Biochemist: The target is a RES domain-containing protein from Gammaproteobacteria, possibly just one domain of it.

Target sequence: MILYRLTKTKYLSTAWTGYGAKEAGGRWNSVGTSMVYVSETASLAMLETLVHLHAAQILDYYTLMRIDVPEDQIQSADMDELPDNWAAEEAPPDLAVYGDAWIFTKGSIALRVPSALSPVEYNYLLNPEHPDFYGIIQMAEIIPFQFDSRLKPDRK

Starting minibinder, 89 residues: LKLDPDFNYSALSDEEFKELADKALKEIEEHFKKAKGDLKKLKEVAEYAVDVIVLLRDHGKFLLVKDFYYRAKKIDEEIEEEEEKEEEQ

How does it sit?

Structural biologist: Every structure and binding effect here comes from computation, not measurement. The binder's helix 3 lies against a target helix, with binder Phe62, Leu63, Lys66 and Tyr69 covering target Val97, Tyr98, Ala101, Trp102 and Phe104. Binder Arg57, in helix 2, reaches target Gln75 and Thr105. The following loop and Asp14, in helix 1, face an acidic target stretch: Asp78, Asp80 and Glu81.

Biochemist: Round one combines p.Asp14Arg, p.Gly60Leu and p.Tyr69Val. Should it keep, gain or lose binding?

Structural biologist: It is predicted to lose a great deal, with no reliable pose. Arginine ought to suit target Asp78 and Asp80, but leucine may strain the loop where Gly60's backbone bonds to target Tyr98, and valine may fall short of target Phe104. The effects can't be separated.

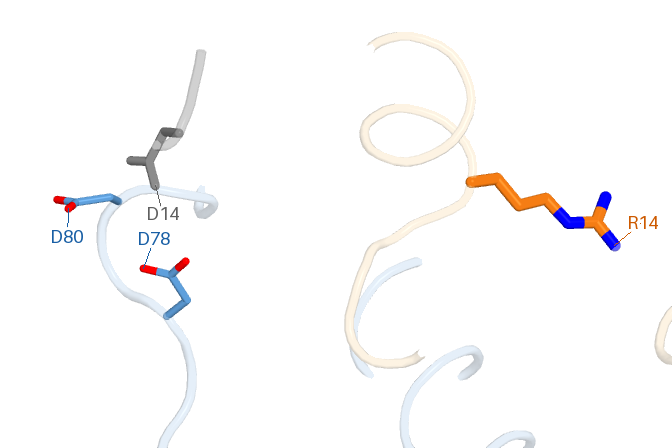
The p.Asp14Arg edit near target Asp78 and Asp80, with the old side chain gray, the new one orange and target residues blue. Here and below, any dashes link polar atoms that lie close in one sampled model; the text goes by what most predictions agree on, which may be fewer bonds.

Biochemist: Is p.Arg57Leu an upgrade?

Structural biologist: Yes, a predicted upgrade, and it becomes the incumbent. Arg57 hydrogen-bonds to target Gln75 and the Thr105 backbone, whereas leucine rests against target Tyr98 and Trp102. The binder shifts, losing Gly60's hydrogen bond but bringing its Val50 and Ile53 onto target Thr105. That aromatic patch apparently prefers a compact hydrocarbon to a long, charged side chain.

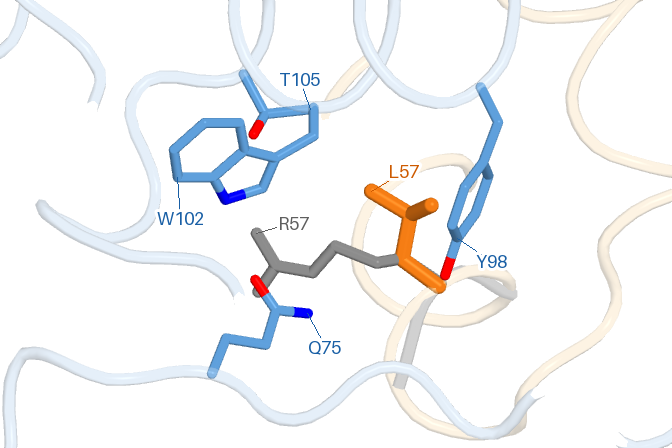
The p.Arg57Leu edit amid target Gln75, Tyr98, Trp102 and Thr105.

Biochemist: I need something at least as good as the incumbent. Does p.Phe7Asp with p.Tyr70Glu and p.Ala72Phe clear that bar?

Structural biologist: It roughly matches it in the predictions, so the incumbent stays. Loop position 7 has no consistent target contact either way. In a different pose, helix 3 positions 70 and 72 lose their contacts with target Val97 and Phe104. The contacts don't explain why this costs so little.

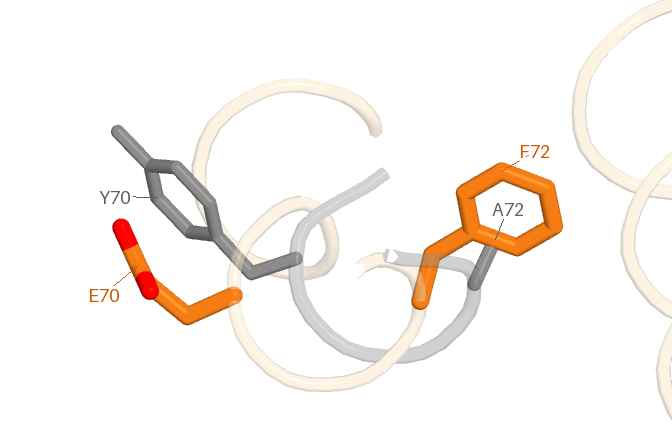
The p.Ala72Phe and p.Tyr70Glu edits, with no target residue near enough to draw.

Biochemist: Classify p.Gly60Ala, p.Phe62Tyr and p.Lys66Ser together: affinity-enhancing, affinity-reducing or neutral?

Structural biologist: Strongly affinity-reducing, as modelled, and no dependable pose emerges. In the incumbent, Phe62 nestles among target Glu81, Leu82, Pro83, Asp94, Leu95 and Tyr98, where an added hydroxyl may not fit. Serine cannot reproduce Lys66's salt bridge to target Asp94, and alanine restricts the loop. Any could contribute.

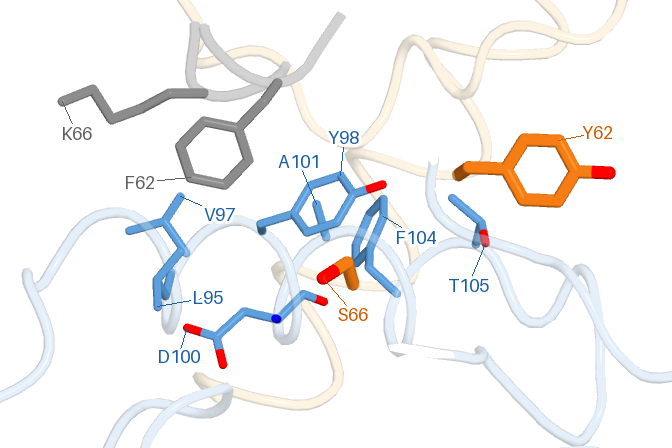
The p.Phe62Tyr and p.Lys66Ser edits overlaid near target Leu95, Val97, Tyr98 and Ala101.

Biochemist: Would p.Phe62Ser alone keep, gain or lose binding?

Structural biologist: A large loss is expected, and the binder finds no trustworthy placement. As a single edit, it isolates position 62. Serine is probably too small and polar to fill the space beside target Leu82, Pro83, Leu95 and Tyr98.

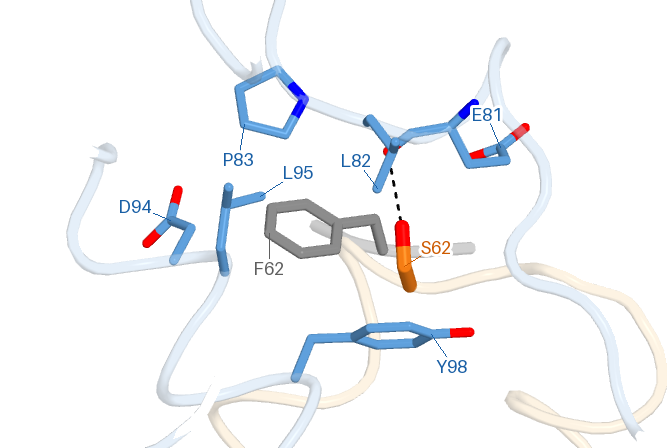
The p.Phe62Ser edit among target Glu81, Leu82, Pro83, Asp94, Leu95 and Tyr98.

Biochemist: Is p.Ile53Phe with p.Lys61Met and p.Phe62Met an upgrade?

Structural biologist: No, a steep predicted downgrade, without a settled pose. Met62 is hydrophobic but lacks the flat ring, Met61 cannot keep the loop's salt bridge to target Glu81, and Phe53 may crowd target Thr105. None can be singled out.

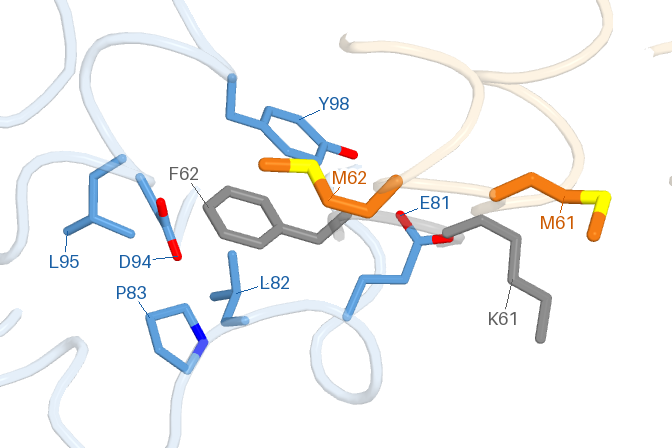
The p.Phe62Met and p.Lys61Met edits beside target Glu81, Leu82, Pro83 and Tyr98.

Biochemist: Do p.Lys61Val, p.Lys66Arg and p.Lys73Phe together reach the incumbent's level?

Structural biologist: No, they are computed to fall far short, and the pose is uncertain. The three lysines meet target Glu81, Asp94 and Phe104, respectively. Arg66 keeps the charge and Phe73 could plausibly pack against a ring, so the contacts offer little explanation. Losing two positive charges near an acidic surface may matter.

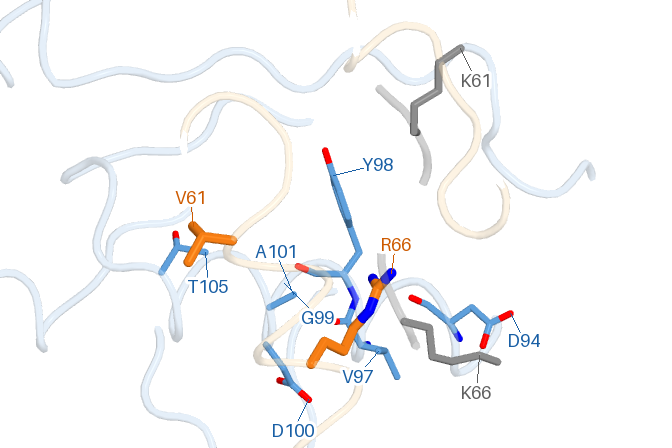
The p.Lys66Arg and p.Lys61Val edits overlaid near target Asp94, Val97 and Tyr98.

Biochemist: How would you classify p.Asp14Lys with p.Lys61Leu and p.Leu63Val?

Structural biologist: Strongly affinity-enhancing in the predictions, and all three carry forward. Asp14 sits near the like-charged target Glu81, while lysine just grazes target Asp80, presumably relieving repulsion. Leu61 trades the salt bridge for packing against Asp80, and Val63 sits more closely on Glu81. The backbones of binder Gly60 and Phe62 also gain hydrogen bonds to Asp80. The credit belongs to the set.

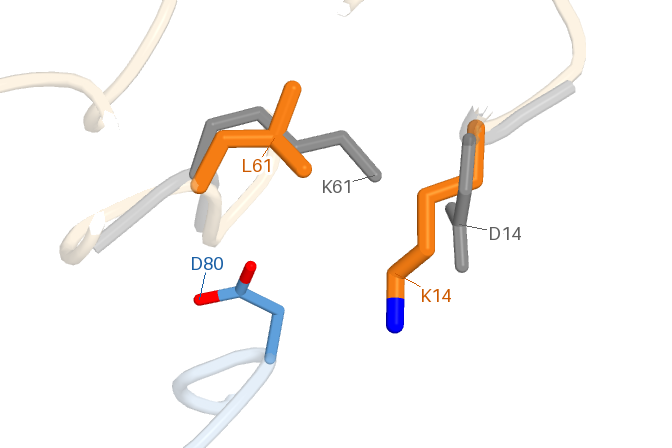
The p.Asp14Lys and p.Lys61Leu edits near target Asp80.

Biochemist: Next come p.Asp58Glu, p.Asp76Arg and p.Ile79Val. Is binding kept, gained or lost?

Structural biologist: A heavy loss is predicted. Asp58, in helix 2, hydrogen-bonds to target Gln75, but the longer glutamate only brushes it. In helix 3, Arg76 still touches target Phe104, and position 79 stays off the interface. The pose shifts and the backbone bonds to target Asp80 go, so reach at 58 may matter, though it isn't isolated.

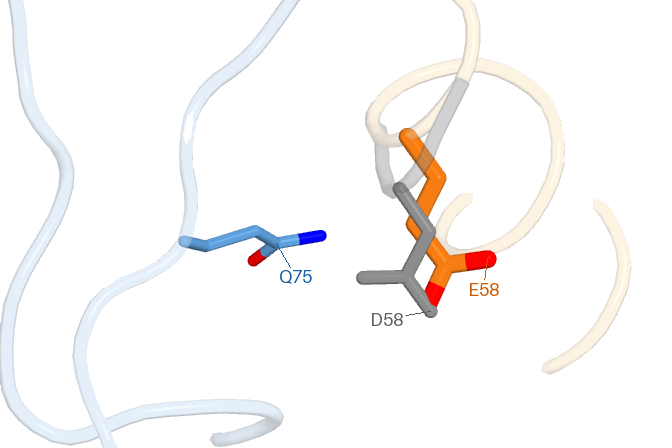
The p.Asp58Glu edit beside target Gln75.

Biochemist: Are p.Val65Tyr, p.Lys66Tyr and p.Tyr70Trp an upgrade together?

Structural biologist: No, a major downgrade is expected, with no credible pose. These helix 3 positions face target Ala101, Asp94 and Val97, respectively. Three enlarged side chains may hold the helices apart, and the salt bridge from 66 is no longer possible.

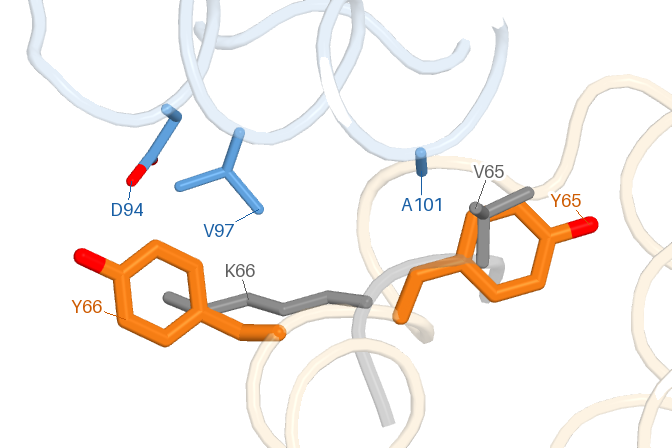
The p.Lys66Tyr and p.Val65Tyr edits near target Asp94, Val97 and Ala101.

Biochemist: Does p.Asp58Ala with p.Phe62Asn and p.Tyr69Glu clear the bar?

Structural biologist: No, it misses widely in the predictions and has no well-defined placement. Alanine cannot hydrogen-bond to target Gln75, and asparagine removes the ring against target Met79 and Tyr98. Tyr69 spans target Val97, Asp100, Ala101 and Phe104, so glutamate there would probably lose packing and meet a like charge.

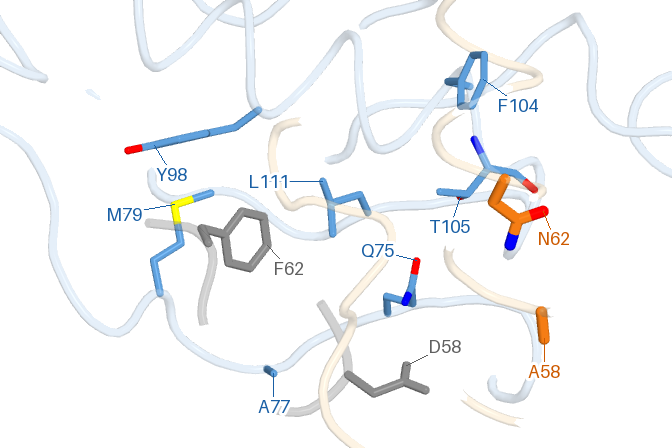
The p.Phe62Asn and p.Asp58Ala edits overlaid near target Gln75, Met79 and Tyr98.

Biochemist: Enhancing, reducing or neutral: p.Val50Tyr, p.Val63His and p.Tyr70Phe?

Structural biologist: Sharply reducing for predicted affinity, with no convincing pose. Val50 fits against target Phe104 and Thr105, and Val63 against target Glu81. Rings may be too bulky at either site. Removing Tyr70's hydroxyl near target Val97 looks milder, but that is inference.

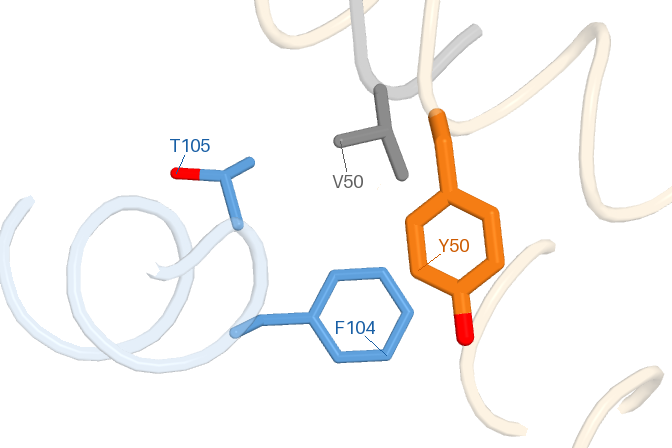
The p.Val50Tyr edit beside target Phe104 and Thr105.

Biochemist: What happens to binding with p.Ile53Leu, p.Leu57Val and p.Tyr70Ser?

Structural biologist: It is likely to weaken. Leu53 adds contact with target Phe104, and Val57 keeps target Trp102 while adding packing and a backbone hydrogen bond to Tyr98. However, Ser70 and binder Tyr69 both lose target Val97, and the backbone bonds to target Asp80 disappear. Those losses seem to outweigh the gains.

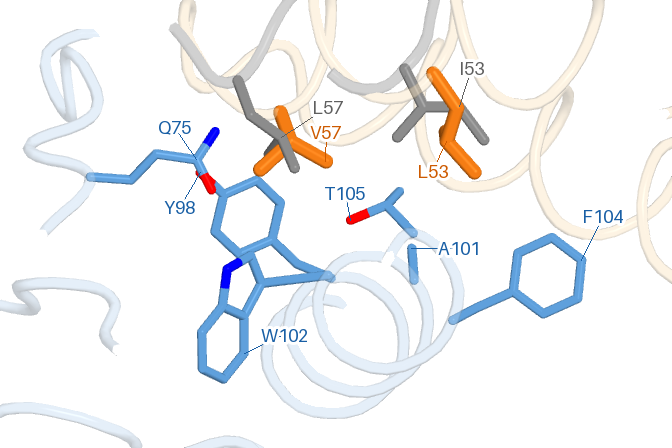
The p.Leu57Val and p.Ile53Leu edits near target Tyr98, Trp102, Phe104 and Thr105.

Biochemist: Is p.Leu20Phe with p.Val54Asn and p.Lys66Ile an upgrade?

Structural biologist: Yes, a computed upgrade, making this the incumbent. Position 54, in helix 2, swaps packing on target Thr105 for a hydrogen bond to target Gln75. Ile66 gives up the salt bridge but lies across target Asp94, Val97 and Tyr98, a largely nonpolar surface that plausibly suits it. Position 20, in helix 1, has no consistent contact before or after. No edit is isolated. The backbone bonds to target Asp80 vanish here too, so they appear dispensable.

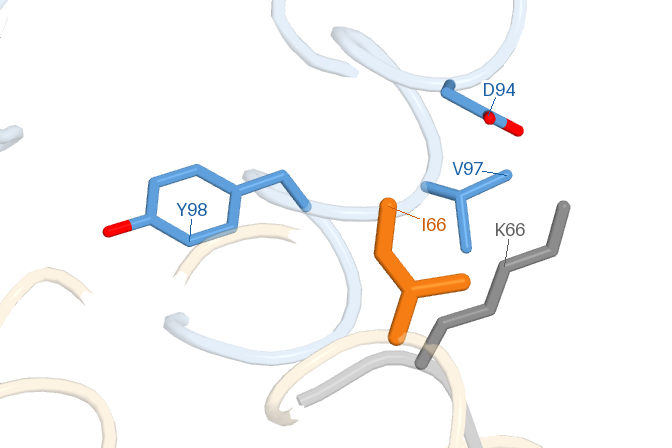
The p.Lys66Ile edit against target Asp94, Val97 and Tyr98.

Biochemist: On this incumbent, does p.Phe62Ser clear the bar?

Structural biologist: No, it is predicted to fall far below. This time there is a pose, with serine touching target Met79 and Tyr98, but the contacts with target Glu81, Leu82, Pro83, Asp94 and Leu95 are gone. The accumulated edits apparently cannot compensate for the ring.

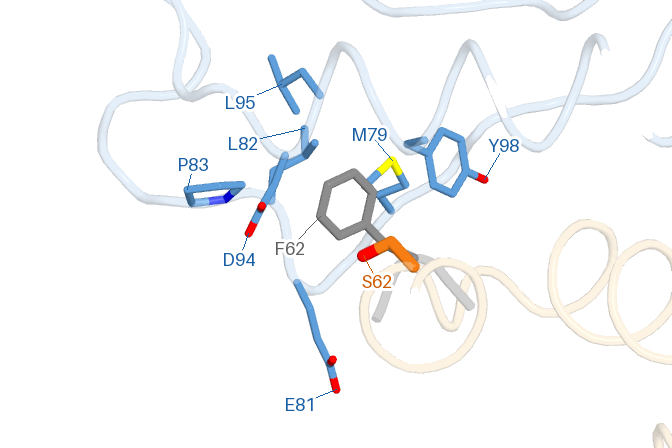
The p.Phe62Ser edit with target Met79, Glu81, Leu82, Pro83, Asp94, Leu95 and Tyr98.

Biochemist: How does p.Ile66Tyr classify?

Structural biologist: As strongly affinity-reducing in the model. Tyrosine keeps target Asp94 and Val97 and even hydrogen-bonds to the Asp94 backbone, yet both it and binder Val65 lose target Tyr98. Close packing there seems worth more than the added bond.

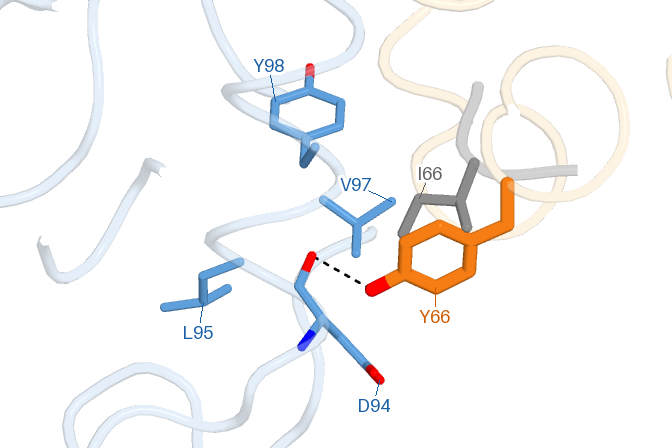
The p.Ile66Tyr edit near target Asp94, Leu95, Val97 and Tyr98.

Biochemist: Should p.Lys18Arg, p.Val50Ala and p.Asp58Glu keep, gain or lose binding?

Structural biologist: They are expected to lose binding. Arg18, in helix 1, forms a salt bridge with target Glu81, which lysine only skims. But Ala50 keeps target Phe104 while losing Thr105, and Glu58 again drops the hydrogen bond to target Gln75. The new bridge apparently doesn't cover those costs.

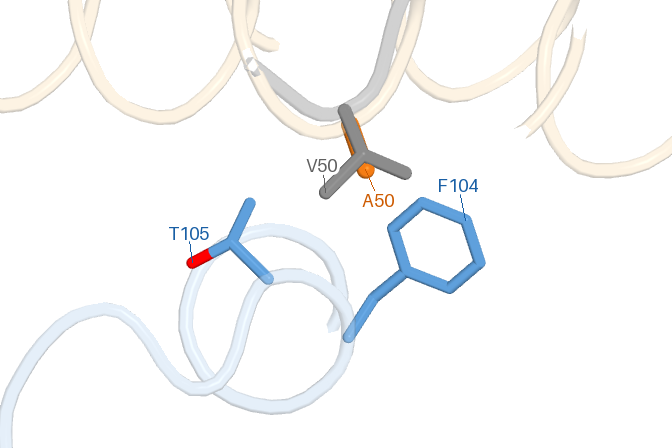
The p.Val50Ala edit beside target Phe104 and Thr105.

Biochemist: Which design comes out best overall?

Structural biologist: The one from round fourteen, carrying p.Asp14Lys, p.Leu20Phe, p.Val54Asn, p.Arg57Leu, p.Lys61Leu, p.Leu63Val and p.Lys66Ile. It is predicted to bind far better than the start, with a confidently modelled interface.

Final sequence: LKLDPDFNYSALSKEEFKEFADKALKEIEEHFKKAKGDLKKLKEVAEYAVDVINLLLDHGLFVLVIDFYYRAKKIDEEIEEEEEKEEEQ

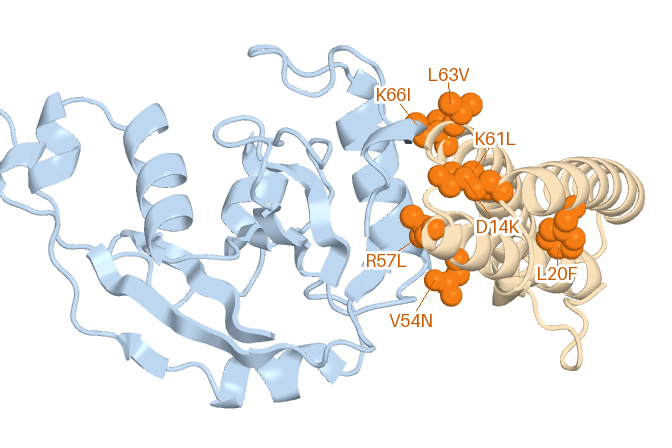
The whole final complex, with the target pale blue, the binder pale orange and side chains that differ from the start as orange spheres.

Biochemist: So what does this target want from a binder?

Structural biologist: The predictions favor a snug hydrophobic center. The single edits give the firmest evidence: phenylalanine at binder 62, among target Leu82, Pro83, Leu95 and Tyr98; leucine at 57, against target Tyr98 and Trp102; and isoleucine rather than tyrosine at 66, across target Val97 and Tyr98.

More tentatively, they favor binder Val50 and Ile53 on target Thr105, Tyr69 along target Val97 to Phe104, short polar Asn54 and Asp58 at target Gln75, and a positive charge at 14, where lysine ends up forming salt bridges with target Asp78 and Glu81.

They argue against shrinking 62, placing an aromatic at 66 and, less certainly, lengthening 58 or changing the size of 50. Here, an extra hydrogen bond or salt bridge is not predicted to make up for lost packing.